# Design review: a nanobody against a Bacteroidota HMA domain protein

The target, an HMA domain-containing protein from Bacteroidota (possibly a single domain of it): MELLLFRTDIKSKKKVKSLKPTFNNHSEIIKWSIDLEDIDNVLRIEATKKLSEEDVIKLVQLKGFYIKILPD

The starting nanobody: DVQLQESGGGLVQAGGSLRLSCAASGSLSSDAILGWWRQAPGKEREFVARITRTGTLALADSVKGRFTISIDSAENTLALQMNRLKPEDTAVYYCFAQDDDEYWGQGTQVTVSS

Predicted starting complex, target first:
Amino acid sequence: MELLLFRTDIKSKKKVKSLKPTFNNHSEIIKWSIDLEDIDNVLRIEATKKLSEEDVIKLVQLKGFYIKILPD
Amino acid sequence: DVQLQESGGGLVQAGGSLRLSCAASGSLSSDAILGWWRQAPGKEREFVARITRTGTLALADSVKGRFTISIDSAENTLALQMNRLKPEDTAVYYCFAQDDDEYWGQGTQVTVSS
């Protein structure tokens, strides 16, 4: 299992809810959360080894959100 | 508010089977993730299996082919069928749900003797 972290511009619960169908029905995404209190609005994803950071970036960008890999 | 309660844990010999159940009180959306995690003594909690109402599922590599996860929509219960159990499967098993928030059960002990 892999931990993936991203900086985003997802700043509201409404925006978080818009991602639920995509993320919750993705077989490679085990668990996810967005820290709305963090200045970077960090997206945390626990995923299988089959899901790459690039895959997540594409999914989130298709929803119109800013996203960038958060370095360790 | 959602409360989760596990049942079905116990002692079983290696090679045996157990079926865990998790009952949810309260409302979960149709998009909610339902799943099982486990924690062995001295280890971090680890993923076992997850499923959604639409049938999207994943299992940990260590349990693929041995464990089956399912939802009984009539009873609003989550189940984990565990076959060909190994001593390494010994752990406290937690029911898990993620909707707007994360919800965890109290855990049920599974002990697999050799």

The site ran from a helical stretch of the target (K17, K20, N24, N25) through a loop (H26 to I29) into a strand (I30 to W32). Acidic residues in the binder's CDR3 met the target's lysines, CDR1 and CDR2 gathered around the asparagines and loop, and framework residues W37 and F47 covered the target's M1 and I30.

All structures and binding effects here were computed, not measured. Numbering is sequential along each chain rather than following an antibody scheme. Every substitution was made in the binder, on the baseline, meaning the best design up to that point.

## 1. D31E

D31, in CDR1, hydrogen-bonded through its backbone to the target's N24. With D31E, predicted binding held steady, and the baseline was unchanged. E31 kept that bond and also touched the target's P21. A main-chain bond probably cares little whether the acid beside it is short or long.

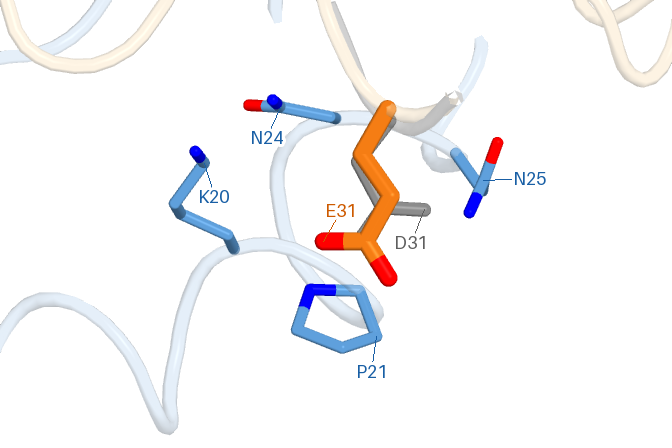
D31E near target K20, P21, N24 and N25, with the old side chain gray, the new one orange and target residues blue. Here and below, any dashes link polar atoms that lie close in one sampled model; the text goes by what most predictions agree on, which may be fewer bonds.

## 2. Q98E

Q98, in CDR3, hydrogen-bonded to the backbone of the target's W32. Versus the baseline, Q98E was predicted to be a much weaker binder and was dropped. No reliable complex emerged. Glutamate matches glutamine in shape but is charged and cannot donate a side-chain hydrogen bond, so it probably suited the target's strand backbone poorly.

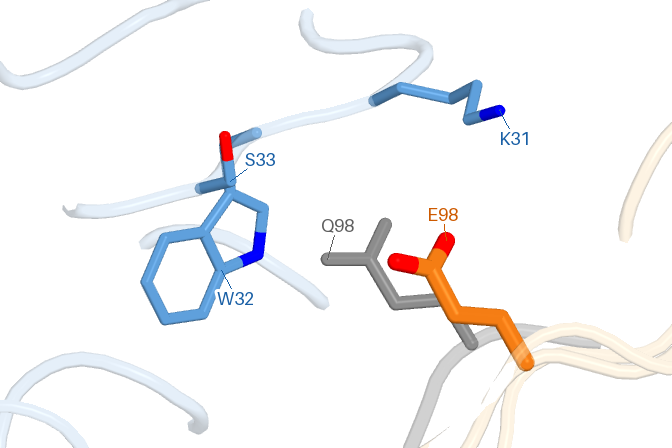
Q98E beside target K31, W32 and S33.

## 3. I33F + D99E

I33, in CDR1, rested against the target's N24, while D99, in CDR3, formed a salt bridge with its K20. The pair left the modelled hold on the target far looser and was discarded. The binder could not be placed with confidence. Phenylalanine may have crowded N24, but this design alone could not separate the two substitutions.

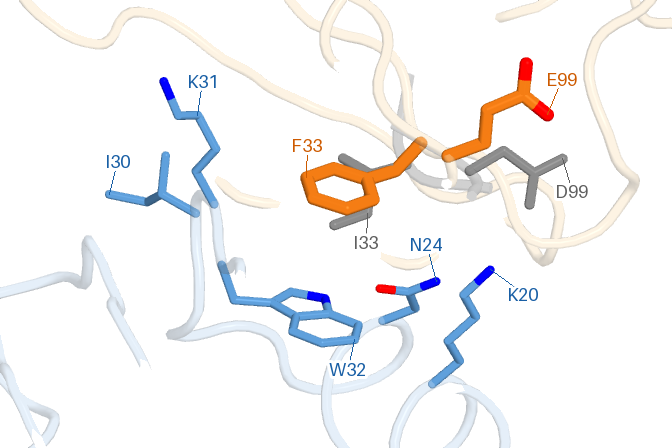
I33F + D99E with target K20, N24, I30, K31 and W32.

## 4. A58Y + Q98Y

A58, in CDR2, grazed the target's S27 and I30, and Q98 bonded to the W32 backbone. A58Y + Q98Y was predicted to make the nanobody bind far worse and was not kept. Its placement was uncertain. Either tyrosine could have been too bulky, and Y98 also lacked the glutamine amide.

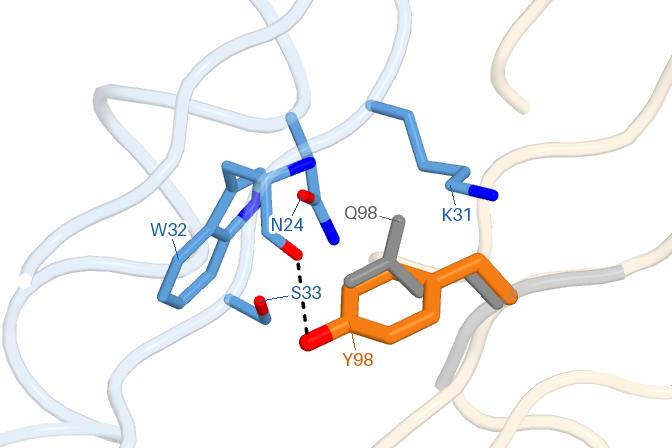
Q98Y near target N24, K31, W32 and S33.

## 5. A32T + D99Y

A32, in CDR1, made only glancing contact with the target's N24, whereas D99 paired with K20. These substitutions were expected to weaken binding sharply, so the baseline stood. There was no dependable bound structure to inspect. Losing the charge opposite K20 was a plausible cause, though a cost from the branched threonine could not be excluded.

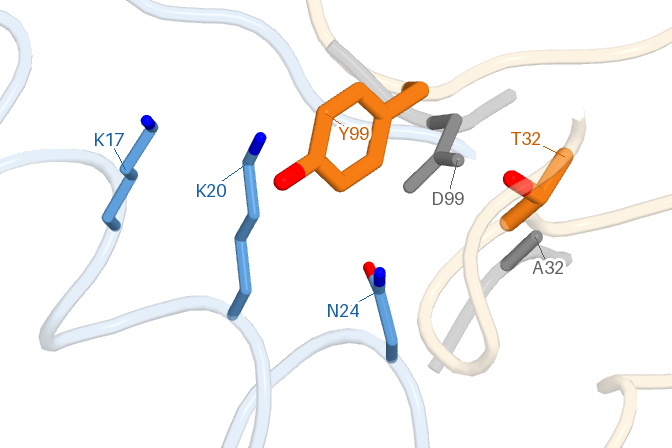
A32T + D99Y with target K17, K20 and N24.

## 6. T52N + D99Q

T52, in CDR2, hydrogen-bonded to the target's N25, and D99 supplied the salt bridge to K20. In the prediction, T52N + D99Q rendered the binder less potent at binding, and it was set aside. The binding arrangement was unresolved. Both replacements could still form hydrogen bonds, but glutamine lacked the negative charge and asparagine changed the reach toward N25. Either might have mattered.

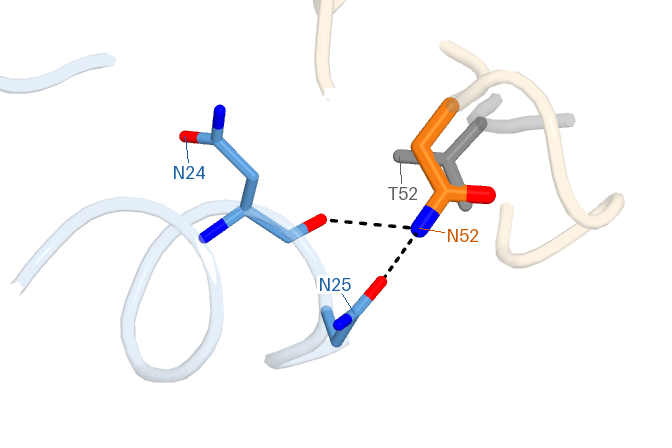
T52N beside target N24 and N25.

## 7. T56D

T56, in CDR2, lay against the target's N25, H26 and S27. With T56D, predicted binding weakened greatly, and threonine stayed. No trustworthy complex formed. Aspartate is costly to strip of water, and this stretch of the target probably offered no firm positive charge in return.

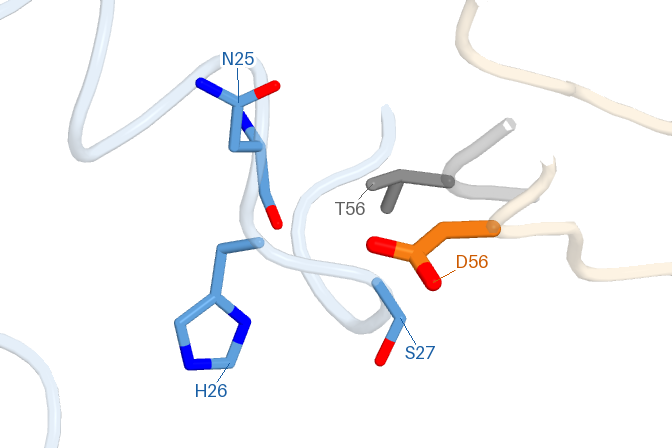
T56D against target N25, H26 and S27.

## 8. I33A

I33 sat against the target's N24, between the binder's other CDR1 and CDR2 contacts. Versus the baseline, I33A was predicted to be a much stronger binder, and it became the new baseline.

A33 only brushed N24, but the surrounding interface shifted. The binder's D31 settled against the target's K20 and P21, and R50 gained a hydrogen bond to the H26 backbone. Meanwhile, T52 and T54 lost their hydrogen bonds to N25, and T56 lost contact with it. The isoleucine had probably been a spacer that kept its neighbours from seating well, which would also fit the poor result with phenylalanine.

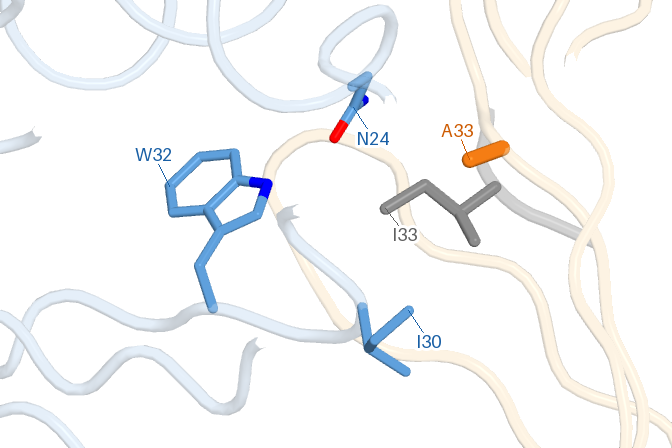
I33A with target N24, I30 and W32.

## 9. R53Q

R53, in CDR2, just reached the target's N25. R53Q left the computed hold about as it was and was not adopted. Q53 found no consistent partner, and the binder's T52 slipped away from N25. The arginine side chain apparently contributed little, and glutamine offered nothing more.

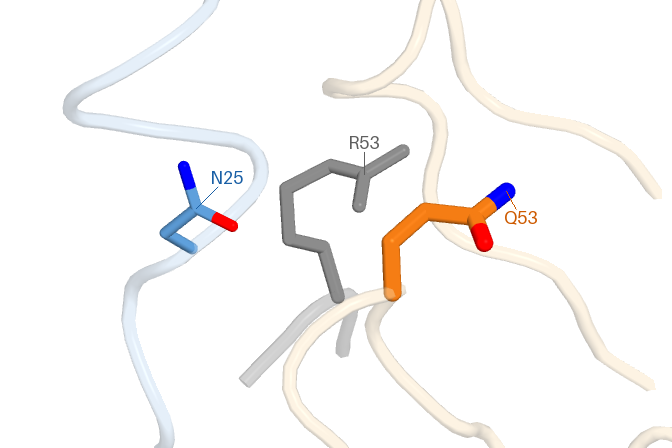
R53Q near target N25.

## 10. D100W

D100, in CDR3, touched the target's K17 in the current baseline. D100W was predicted to make the nanobody bind much worse and was rejected. The tryptophan spread across the target's K13, V16, K17 and K20, so broader contact did not mean a better prediction. This lysine-rich surface probably preferred a small acid to a large neutral ring.

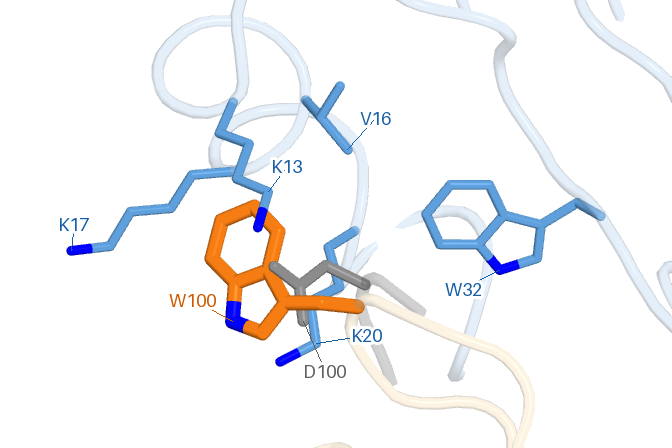
D100W among target K13, V16, K17, K20 and W32.

## 11. R50N + D99L

R50, in CDR2, hydrogen-bonded to the target's backbone at N24, H26 and I29 and leaned on I29 and I30. D99 held its K20 salt bridge and a backbone bond to N24. The pair was expected to weaken binding severely and was not carried forward.

N50 retained only the I30 contact. L99 kept the backbone bond but lost the salt bridge, and the binder's S29 lost a hydrogen bond to K20. Asparagine was probably too short to reach the loop's backbone as arginine had, but with both anchors removed together, their shares were unknown.

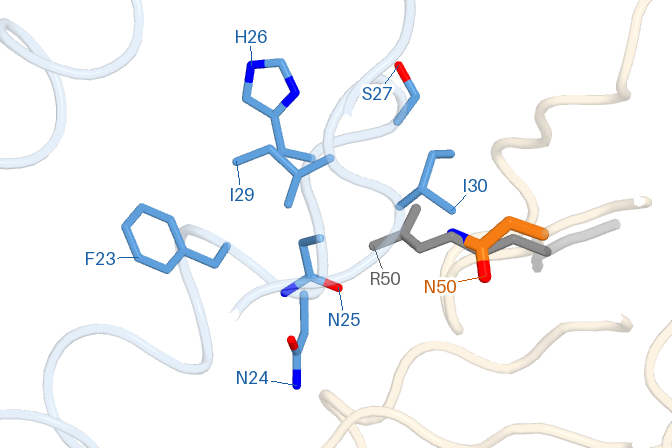
R50N with target F23, N24, N25, H26, S27, I29 and I30.

## 12. D31V + D99G

D31 lay against the target's K20 and P21, and D99 formed the K20 salt bridge. Both bonded to N24 through their backbones. The substitutions rendered the binder far less potent in the prediction and were dropped. No convincing placement was found. Removing both acids near K20 probably hurt, and glycine may also have loosened CDR3.

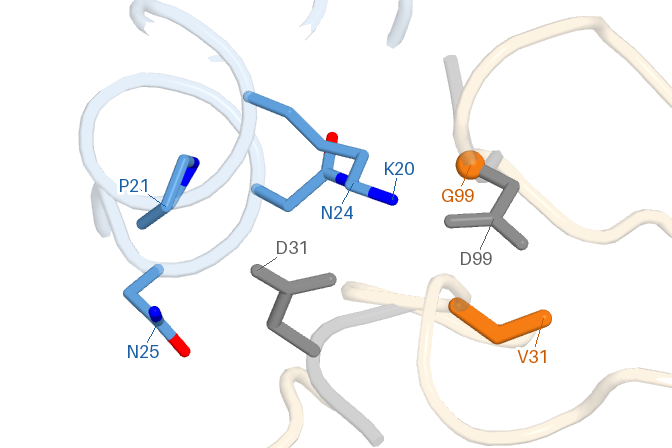
D31V + D99G laid onto the earlier design's pose, with target K20, P21, N24 and N25.

## 13. D99E

D99 linked to the target's K20 by charge and to N24 by a backbone bond. With D99E, predicted binding improved, and this became the baseline.

E99 kept both interactions and also lay along K20. The binder's R50 exchanged its bond to the N24 backbone for one to S27. The extra methylene probably allowed a closer fit to the lysine while preserving the charge. This cast suspicion on I33F in design 3, although D99E was now being tested alongside A33.

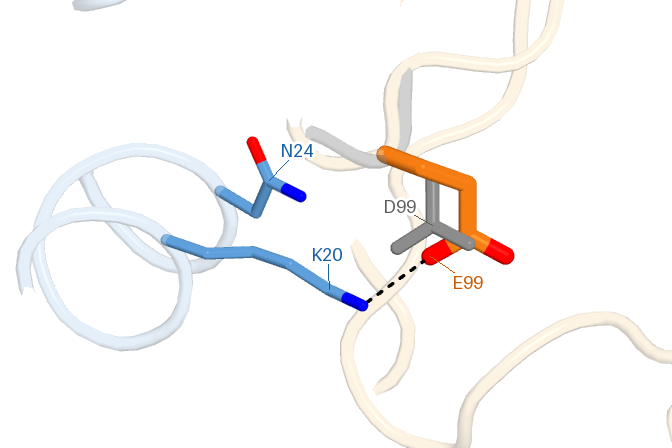
D99E with target K20 and N24.

## 14. Q98Y + E102D

Q98 touched the target's W32, bonded to its backbone, and made a main-chain bond to N24. E102, also in CDR3, lay against K31 and formed a salt bridge with it. Versus the baseline, the variant was predicted to be a far weaker binder and was discarded. Its bound position remained uncertain. Every design that replaced Q98 had fared badly, making tyrosine the likelier cause, but the shorter D102 was not tested alone.

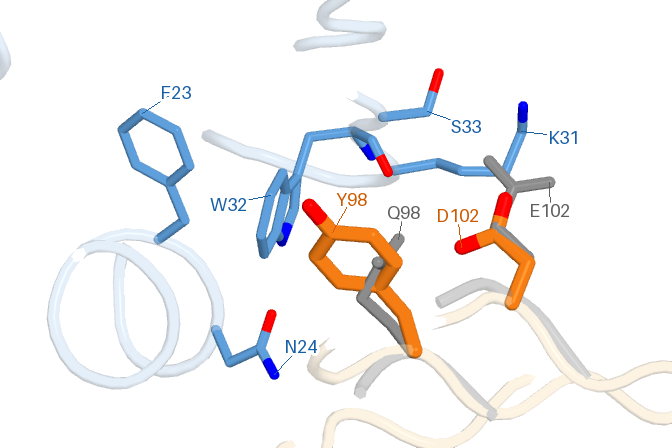
Q98Y + E102D laid onto the earlier design's pose, with target F23, N24, K31, W32 and S33.

## 15. R53S + E102Q

R53 skimmed the target's N25, and E102 formed the salt bridge with K31. R53S + E102Q left the modelled hold tighter and was adopted as the baseline.

S53 nestled against the target's N24 and made a backbone-to-backbone hydrogen bond with it, while T54 regained its bond to N25. Q102 gave up the salt bridge, stayed against K31 and bonded to the W32 backbone. R50 lost its bond to H26, and E99 its backbone bond to N24. Serine may have let CDR2 approach more closely than arginine or glutamine did, and the Q102 amide may have suited the strand, but neither substitution was isolated.

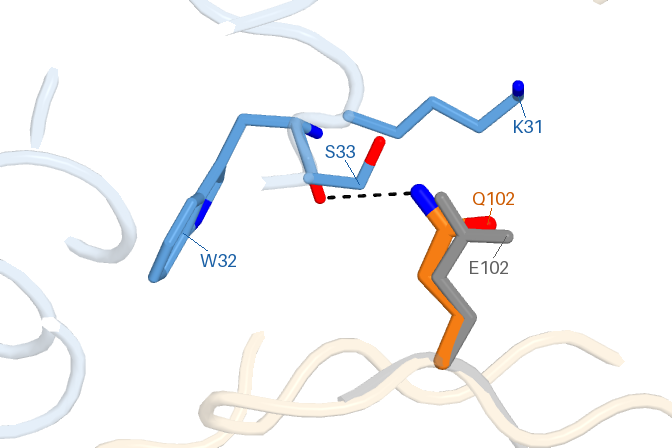
E102Q beside target K31, W32 and S33.

## 16. A32I + F96V

A32 lightly touched the target's N24, and F96, in CDR3, rested on K31. A32I + F96V was predicted to make the nanobody bind far worse and was not kept.

I32 still only grazed N24, and V96 made no lasting target contact. The binder's W104 lost K31 and S53 lost its backbone bond to N24, although R50 regained H26. Valine probably could not cover the lysine's aliphatic stem as the ring had, but isoleucine may also have disturbed the fit around N24.

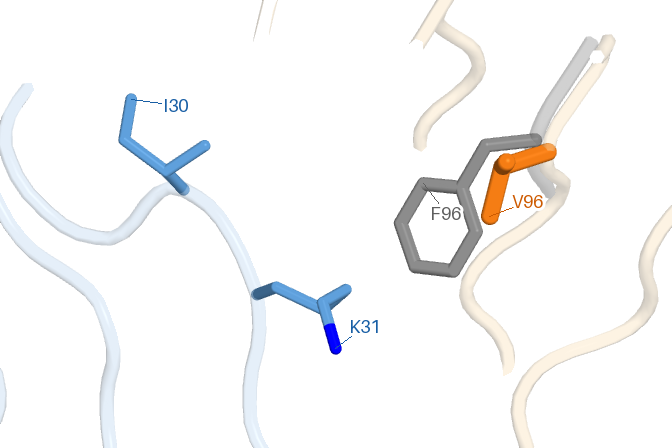
F96V near target I30 and K31.

## What the predictions favor for this target

The best design was design 15, carrying I33A + R53S + D99E + E102Q. It was predicted to bind far better than the start, with a confidently modelled interface.

Its sequence: DVQLQESGGGLVQAGGSLRLSCAASGSLSSDAALGWWRQAPGKEREFVARITSTGTLALADSVKGRFTISIDSAENTLALQMNRLKPEDTAVYYCFAQEDDQYWGQGTQVTVSS

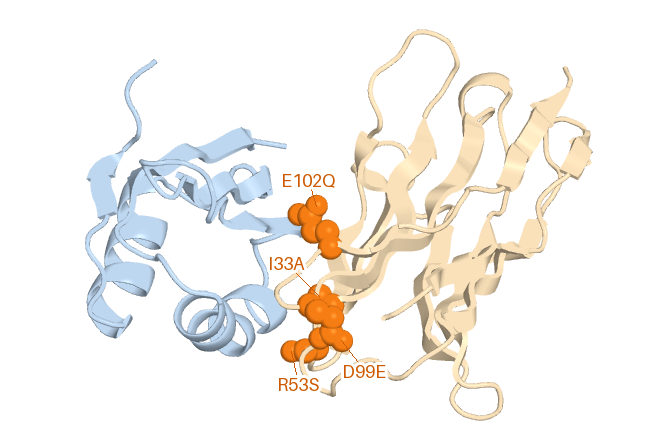
The final complex, with the target pale blue, the binder pale orange and side chains that differ from the start as orange spheres.

Near the target's N24, the predictions favored small side chains. Alanine at binder position 33 gave the largest predicted gain, and serine at 53 was part of another. Designs that enlarged A32 fared badly, though always with a second substitution.

Opposite the target's K17 and K20, they favored acids: glutamate at 99, aspartate at 100 and either at 31. Every design that neutralized position 99 did worse, again in pairs, and tryptophan at 100 did so alone.

Along the target's loop and strand, they favored side chains able to hydrogen-bond to backbone: R50, Q98 and, less certainly, Q102. The binder's W37, F47, F96 and W104 provided aromatic cover for the patch formed by M1, I30 and K31, though only F96 was varied.

The predictions argued against bulk around N24, against shortening R50 or F96, and against adding acids at 56 or 98. Negative charge appeared useful where it faced the helical lysines, rather than across the whole site.